Our target is the alpha subunit shared by protein farnesyltransferase and geranylgeranyltransferase type-1, from Neoptera: MNTQKNYQVWHHRRVVVEWLNDPEDELNITAEVLEIDAKNYHAWQHRQWVVHTFGLFENELDYVTKLLNEDVRNNSAWNQRYFVLSNISNFTANLIEKEIVYTISKIISVTKNESSWNYLRGLLLHSEHGLNHPITIKFCEELYDSGHRSPYLLAFLVDHAEEMIEKGDINKIKFLNLSLKLCKELGEEHDTIRQEYWKYLAKRIKESAQE

Our starting binder is an antibody Fv: VH: EVQLQQSGPELVKPGASVKMSCKASGYTVLIYGMHWVKQKPGQGLEWIGYINFYDGYAKYNEKFKGKATLTSDKSSSTAYMELSSLTSEDSAVYYCARLFLEDYWGQGTLVTVSA VL: DIVMTQSPATLSVTPGDRVSLSCRASQSIDDYLHWYRQKSHESPRLLIKYADELESGIPSRFSGSGSGSDFTLSINSVEPEDVGVYYCQNFDGPMYTFGSGTKLEIK

The site spans helical stretches of the target around T65 to E70, V101 to S109 and F139 to S146, plus loop residues such as K112 and H148. Target residues carry no prefix, while H: and L: mark the antibody's heavy and light chains, each numbered sequentially. All the structures and binding outcomes here come from computation, and none is measured.

We begin with H:Y54F, in CDR-H2. The starting antibody cannot be placed reliably on the target, so we cannot say what the tyrosine touches. The mutant is predicted to bind more tightly, and we keep it. The phenylalanine rests against V101 and Y102, a fairly nonpolar patch that may suit the ring better without its hydroxyl.

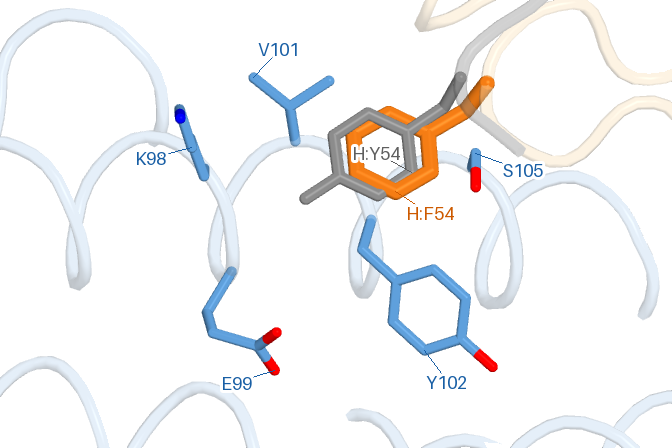
H:Y54F is shown near K98, V101 and Y102, with the old side chain gray, the new one orange and target residues blue. Throughout, dashed lines are the polar contacts of just the one model drawn; the text follows the consensus of the predictions, so the two can differ.

On that background comes H:Y57L. This tyrosine lies against N69 and hydrogen-bonds to its backbone. The mutation is predicted to strengthen binding greatly, and it stays. Leucine now reaches T65, K66 and N69. Nearby, H:D55 gains contact with T65 and Y102, and the backbone of H:A58 hydrogen-bonds to N69. The smaller side chain probably lets the whole loop settle against the helices.

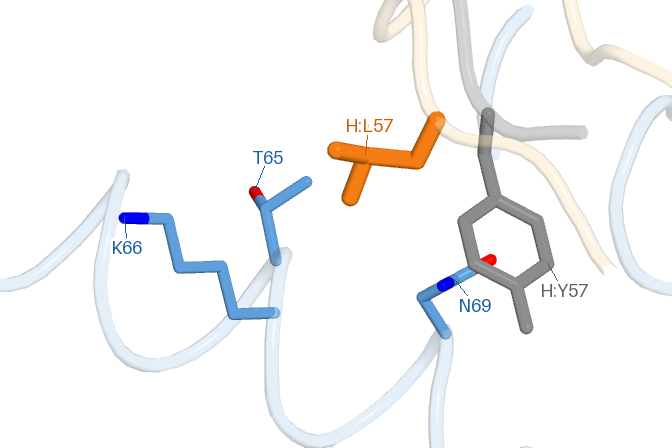
H:Y57L is shown with T65, K66 and N69.

Now consider H:F54N, which replaces a ring currently touching K98, V101 and Y102 with a small amide. This mutant is predicted to bind more tightly and becomes the best design so far. Asparagine retains only the contact with Y102, so the contacts do not explain the gain. Perhaps a compact polar group is easier to accommodate here.

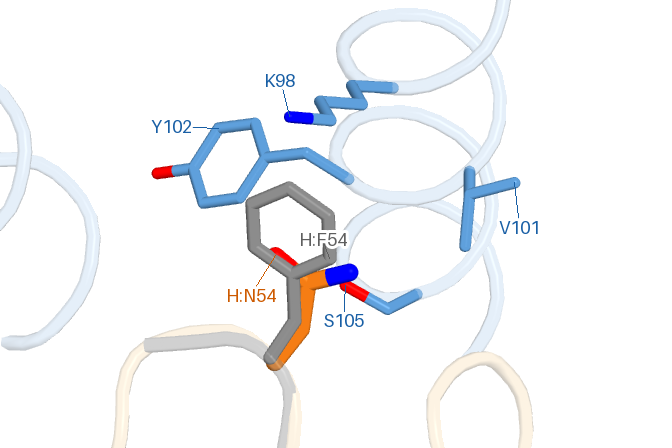
H:F54N is shown with K98, V101, Y102 and S105.

H:L101F/L:Y50N changes both chains. The leucine, in CDR-H3, touches E142 and L143, and the tyrosine, in CDR-L2, covers S146, G147 and H148. Predicted binding is about the same, and we keep neither mutation. Phenylalanine adds contact with S146, while asparagine makes no lasting contact. A gain and a loss may cancel, or both may be unimportant.

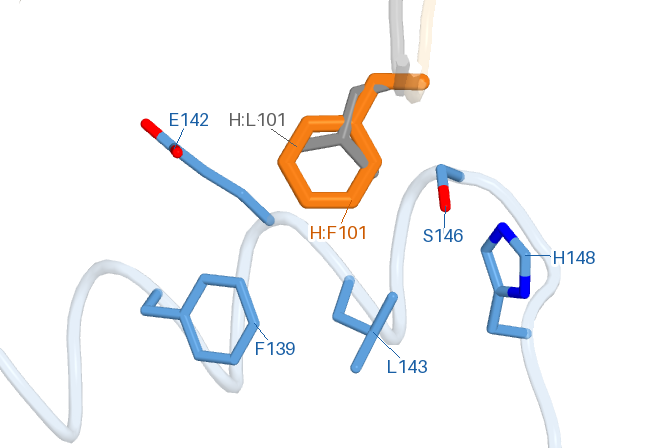
H:L101F is shown with F139, E142, L143, S146 and H148.

Back in CDR-H2, H:N54R puts a long, positive side chain in place of the asparagine beside Y102. It is predicted to weaken binding severely, so asparagine stays. The antibody no longer has a dependable placement. Length or charge could be responsible, but we have no contacts to check that against.

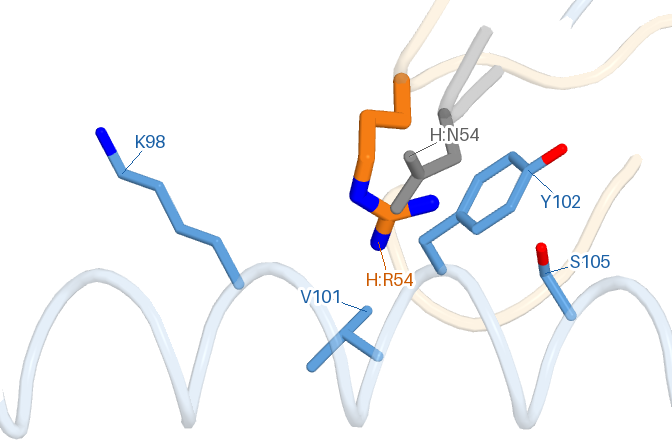
H:N54R is laid onto the earlier design's pose, near K98, V101, Y102 and S105.

What about H:N54H, offering Y102 a polar ring in place of the amide? This mutant is predicted to bind much more weakly, and we discard it. Again the pose is uncertain. Bulk alone is an unlikely explanation, since phenylalanine can sit here.

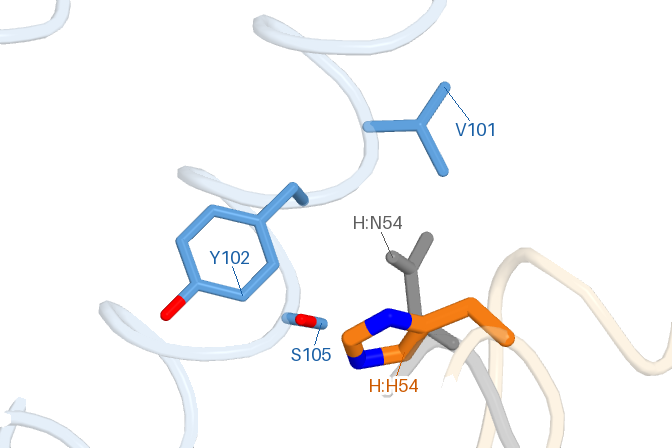
H:N54H is laid onto the earlier design's pose, near V101, Y102 and S105.

In CDR-L3, L:M95I replaces a methionine that has no consistent contact with the target. Predicted binding hardly moves, and methionine remains. Isoleucine does not engage the target either, which probably explains the indifference.

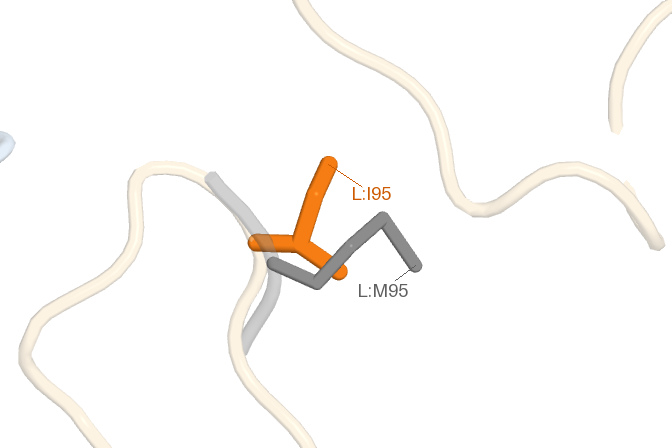
L:M95I is shown with no target residue close enough to draw.

H:N54D keeps the shape of the asparagine against Y102 but makes it an acid. The mutation is predicted to weaken binding sharply and is dropped. No reliable pose emerges. With size nearly unchanged, the likely problem is the negative charge or the loss of the amide's hydrogen-bond donor.

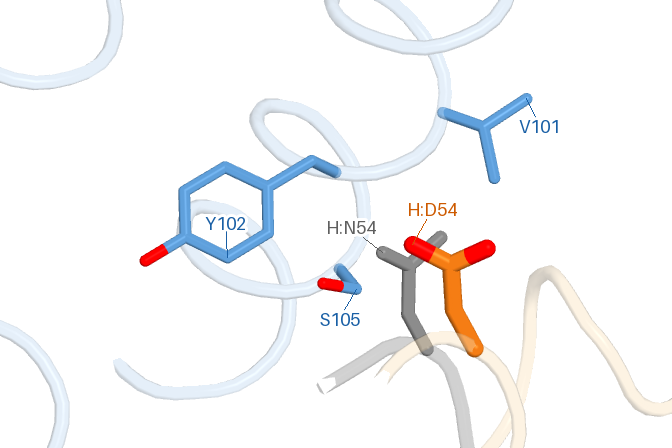
H:N54D is shown with V101, Y102 and S105.

Next is L:E53K/L:F91V. The glutamate in CDR-L2 only grazes G147, and the phenylalanine in CDR-L3 has no persistent target contact. The pair is predicted to strengthen binding, and both join the best design so far. Lysine sits against G147, while valine remains out of steady contact. Elsewhere, L:P94 meets V110, and L:Y96 hydrogen-bonds to the backbone of I108 and S109. CDR-L3 may have settled into a better position, though we cannot credit either mutation alone.

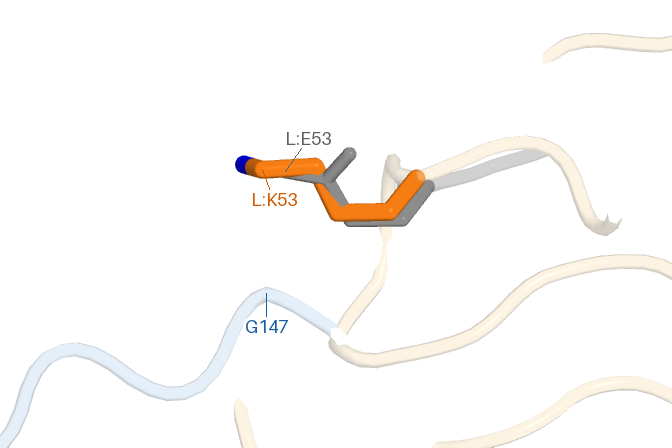
L:E53K is shown with G147.

L:Y96F removes the hydroxyl that bonds to the backbone of I108 and S109. Binding is predicted to be essentially unchanged, and we retain tyrosine. Phenylalanine still leans on S109, but those hydrogen bonds go, as does the bond from L:Y32 to H148. Such bonds may bring little net benefit when water can take their place.

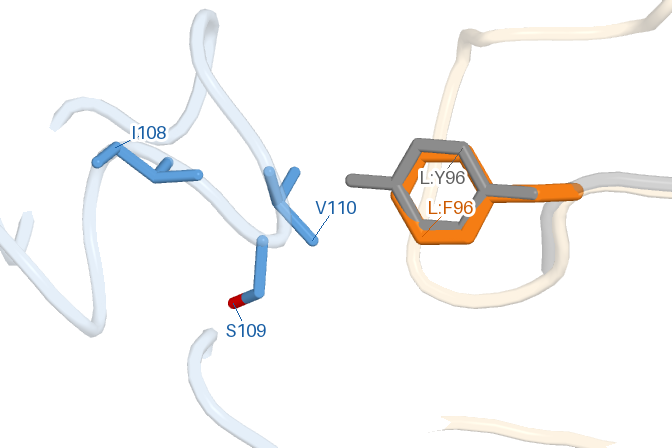
L:Y96F is shown with I108, S109 and V110.

In CDR-L1, L:Y32D replaces a tyrosine that lies against K112 and H148 and hydrogen-bonds to the latter. The mutant is predicted to bind about equally well and is not carried forward. Both the new aspartate and L:D31 form salt bridges with K112, so charge pairing plausibly makes up for the missing ring.

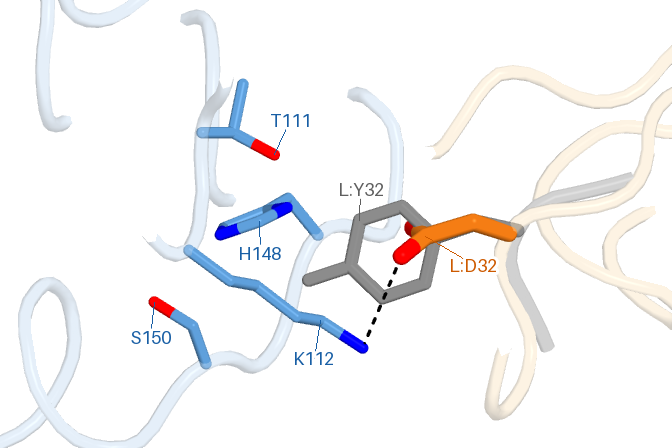
L:Y32D is shown with T111, K112, H148 and S150.

H:A58T enlarges the CDR-H2 alanine whose backbone bonds to N69. This mutant is predicted to bind more weakly, so alanine stays. Threonine holds no stable contact, H:L57 loses T65, and H:K59 loses both its packing and its hydrogen bond with N69. A branched side chain probably shifts this stretch of loop, taking its neighbors with it.

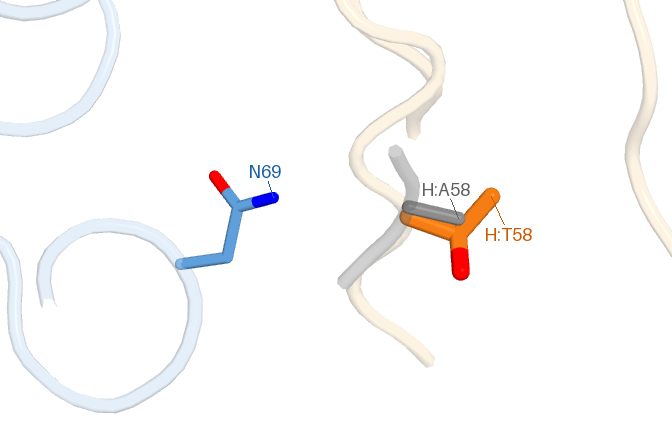
H:A58T is shown with N69.

Over in CDR-H1, H:L30M changes a leucine that just brushes V101 and S105. There is no real change in predicted binding, and we leave leucine in place. Methionine skims the same residues, suggesting a position at the margin of the interface.

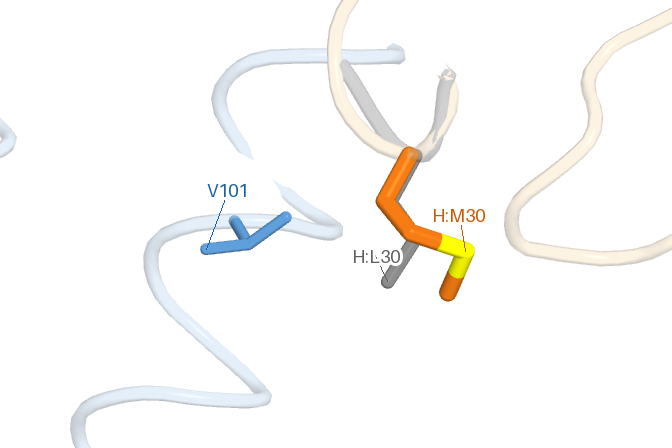
H:L30M is shown with V101.

L:D30E lengthens a CDR-L1 acid that forms a salt bridge with K112. Predicted binding stays level, so aspartate remains. Glutamate keeps the bridge and adds packing against K112, but L:Y32 loses its bond to H148 and L:K53 comes away from G147. The preserved charge may matter more than the reach.

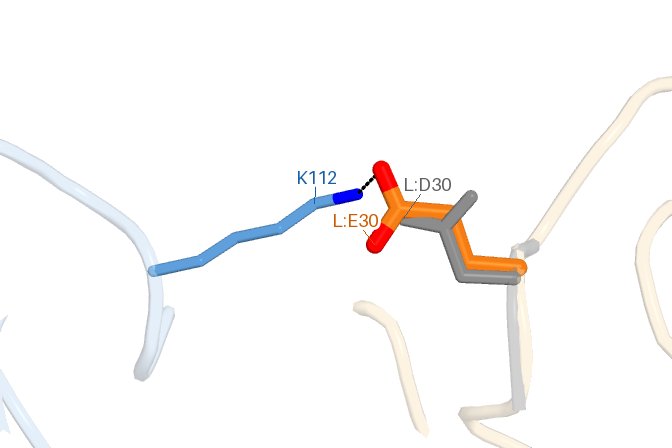
L:D30E is shown with K112.

H:D55H replaces the CDR-H2 aspartate that touches T65 and Y102 and forms a salt bridge with K106. It is predicted to weaken binding, and we set it aside. Histidine preserves the packing but offers K106 a hydrogen bond in place of the salt bridge, which suggests that the negative charge is useful here.

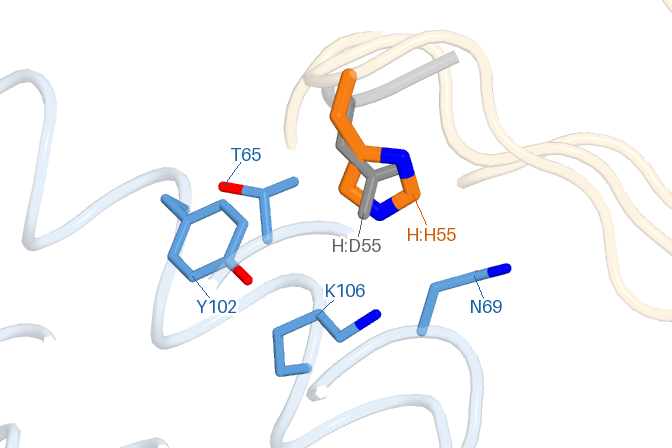
H:D55H is shown with T65, N69, Y102 and K106.

H:D55M/L:Y96F removes both that acid beside K106 and the hydroxyl bonded to the backbone of I108 and S109. The mutant is predicted to bind far more weakly, and neither mutation is kept. Methionine still touches T65 and Y102, but the salt bridge is gone, H:N54 loses Y102, and L:F96 scarcely reaches S109. Since L:Y96F alone makes little difference, H:D55M is the likelier cause, though the two may compound each other.

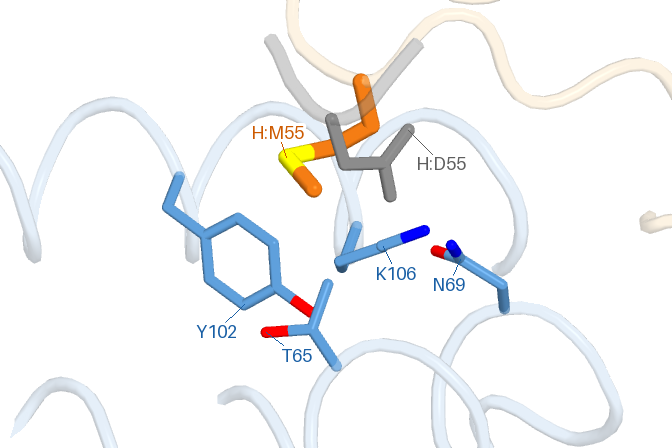
H:D55M is shown with T65, N69, Y102 and K106.

The best design overall is therefore H:Y54N/H:Y57L/L:E53K/L:F91V. It has a confidently modelled interface and is predicted to bind far more tightly than the starting antibody.

Here is its sequence: VH: EVQLQQSGPELVKPGASVKMSCKASGYTVLIYGMHWVKQKPGQGLEWIGYINFNDGLAKYNEKFKGKATLTSDKSSSTAYMELSSLTSEDSAVYYCARLFLEDYWGQGTLVTVSA VL: DIVMTQSPATLSVTPGDRVSLSCRASQSIDDYLHWYRQKSHESPRLLIKYADKLESGIPSRFSGSGSGSDFTLSINSVEPEDVGVYYCQNVDGPMYTFGSGTKLEIK

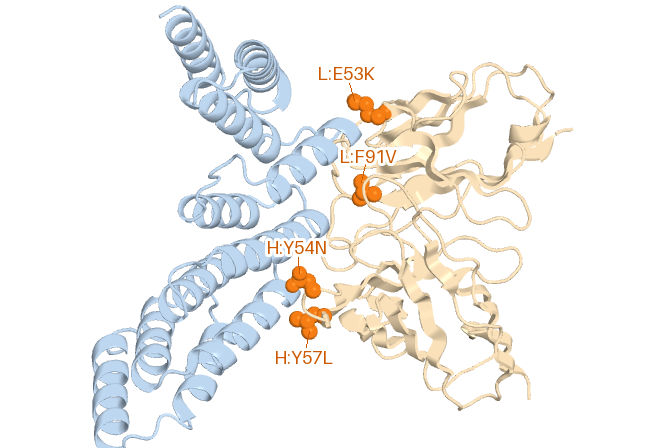
The final complex is shown with the target pale blue, the binder pale orange and side chains that differ from the start as orange spheres.

So what does this target want? The predictions are most demanding in CDR-H2. They favor asparagine at H:54 beside Y102, aspartate at H:55 to pair with K106, leucine over tyrosine at H:57, and a small alanine at H:58, which seems to keep the loop against N69. In CDR-H3, H:F100 covers a largely hydrophobic patch formed by I108, T111, F139 and L143, though no mutant tests its importance.

On the light chain, the predictions favor L:K53 and L:V91 taken together. The acids L:D30 and L:D92 face K112, and there is some latitude: glutamate serves at L:30, aspartate at L:32 and phenylalanine at L:96. What the predictions advise us to avoid is arginine, histidine or aspartate at H:54, threonine at H:58, and giving up the negative charge at H:55.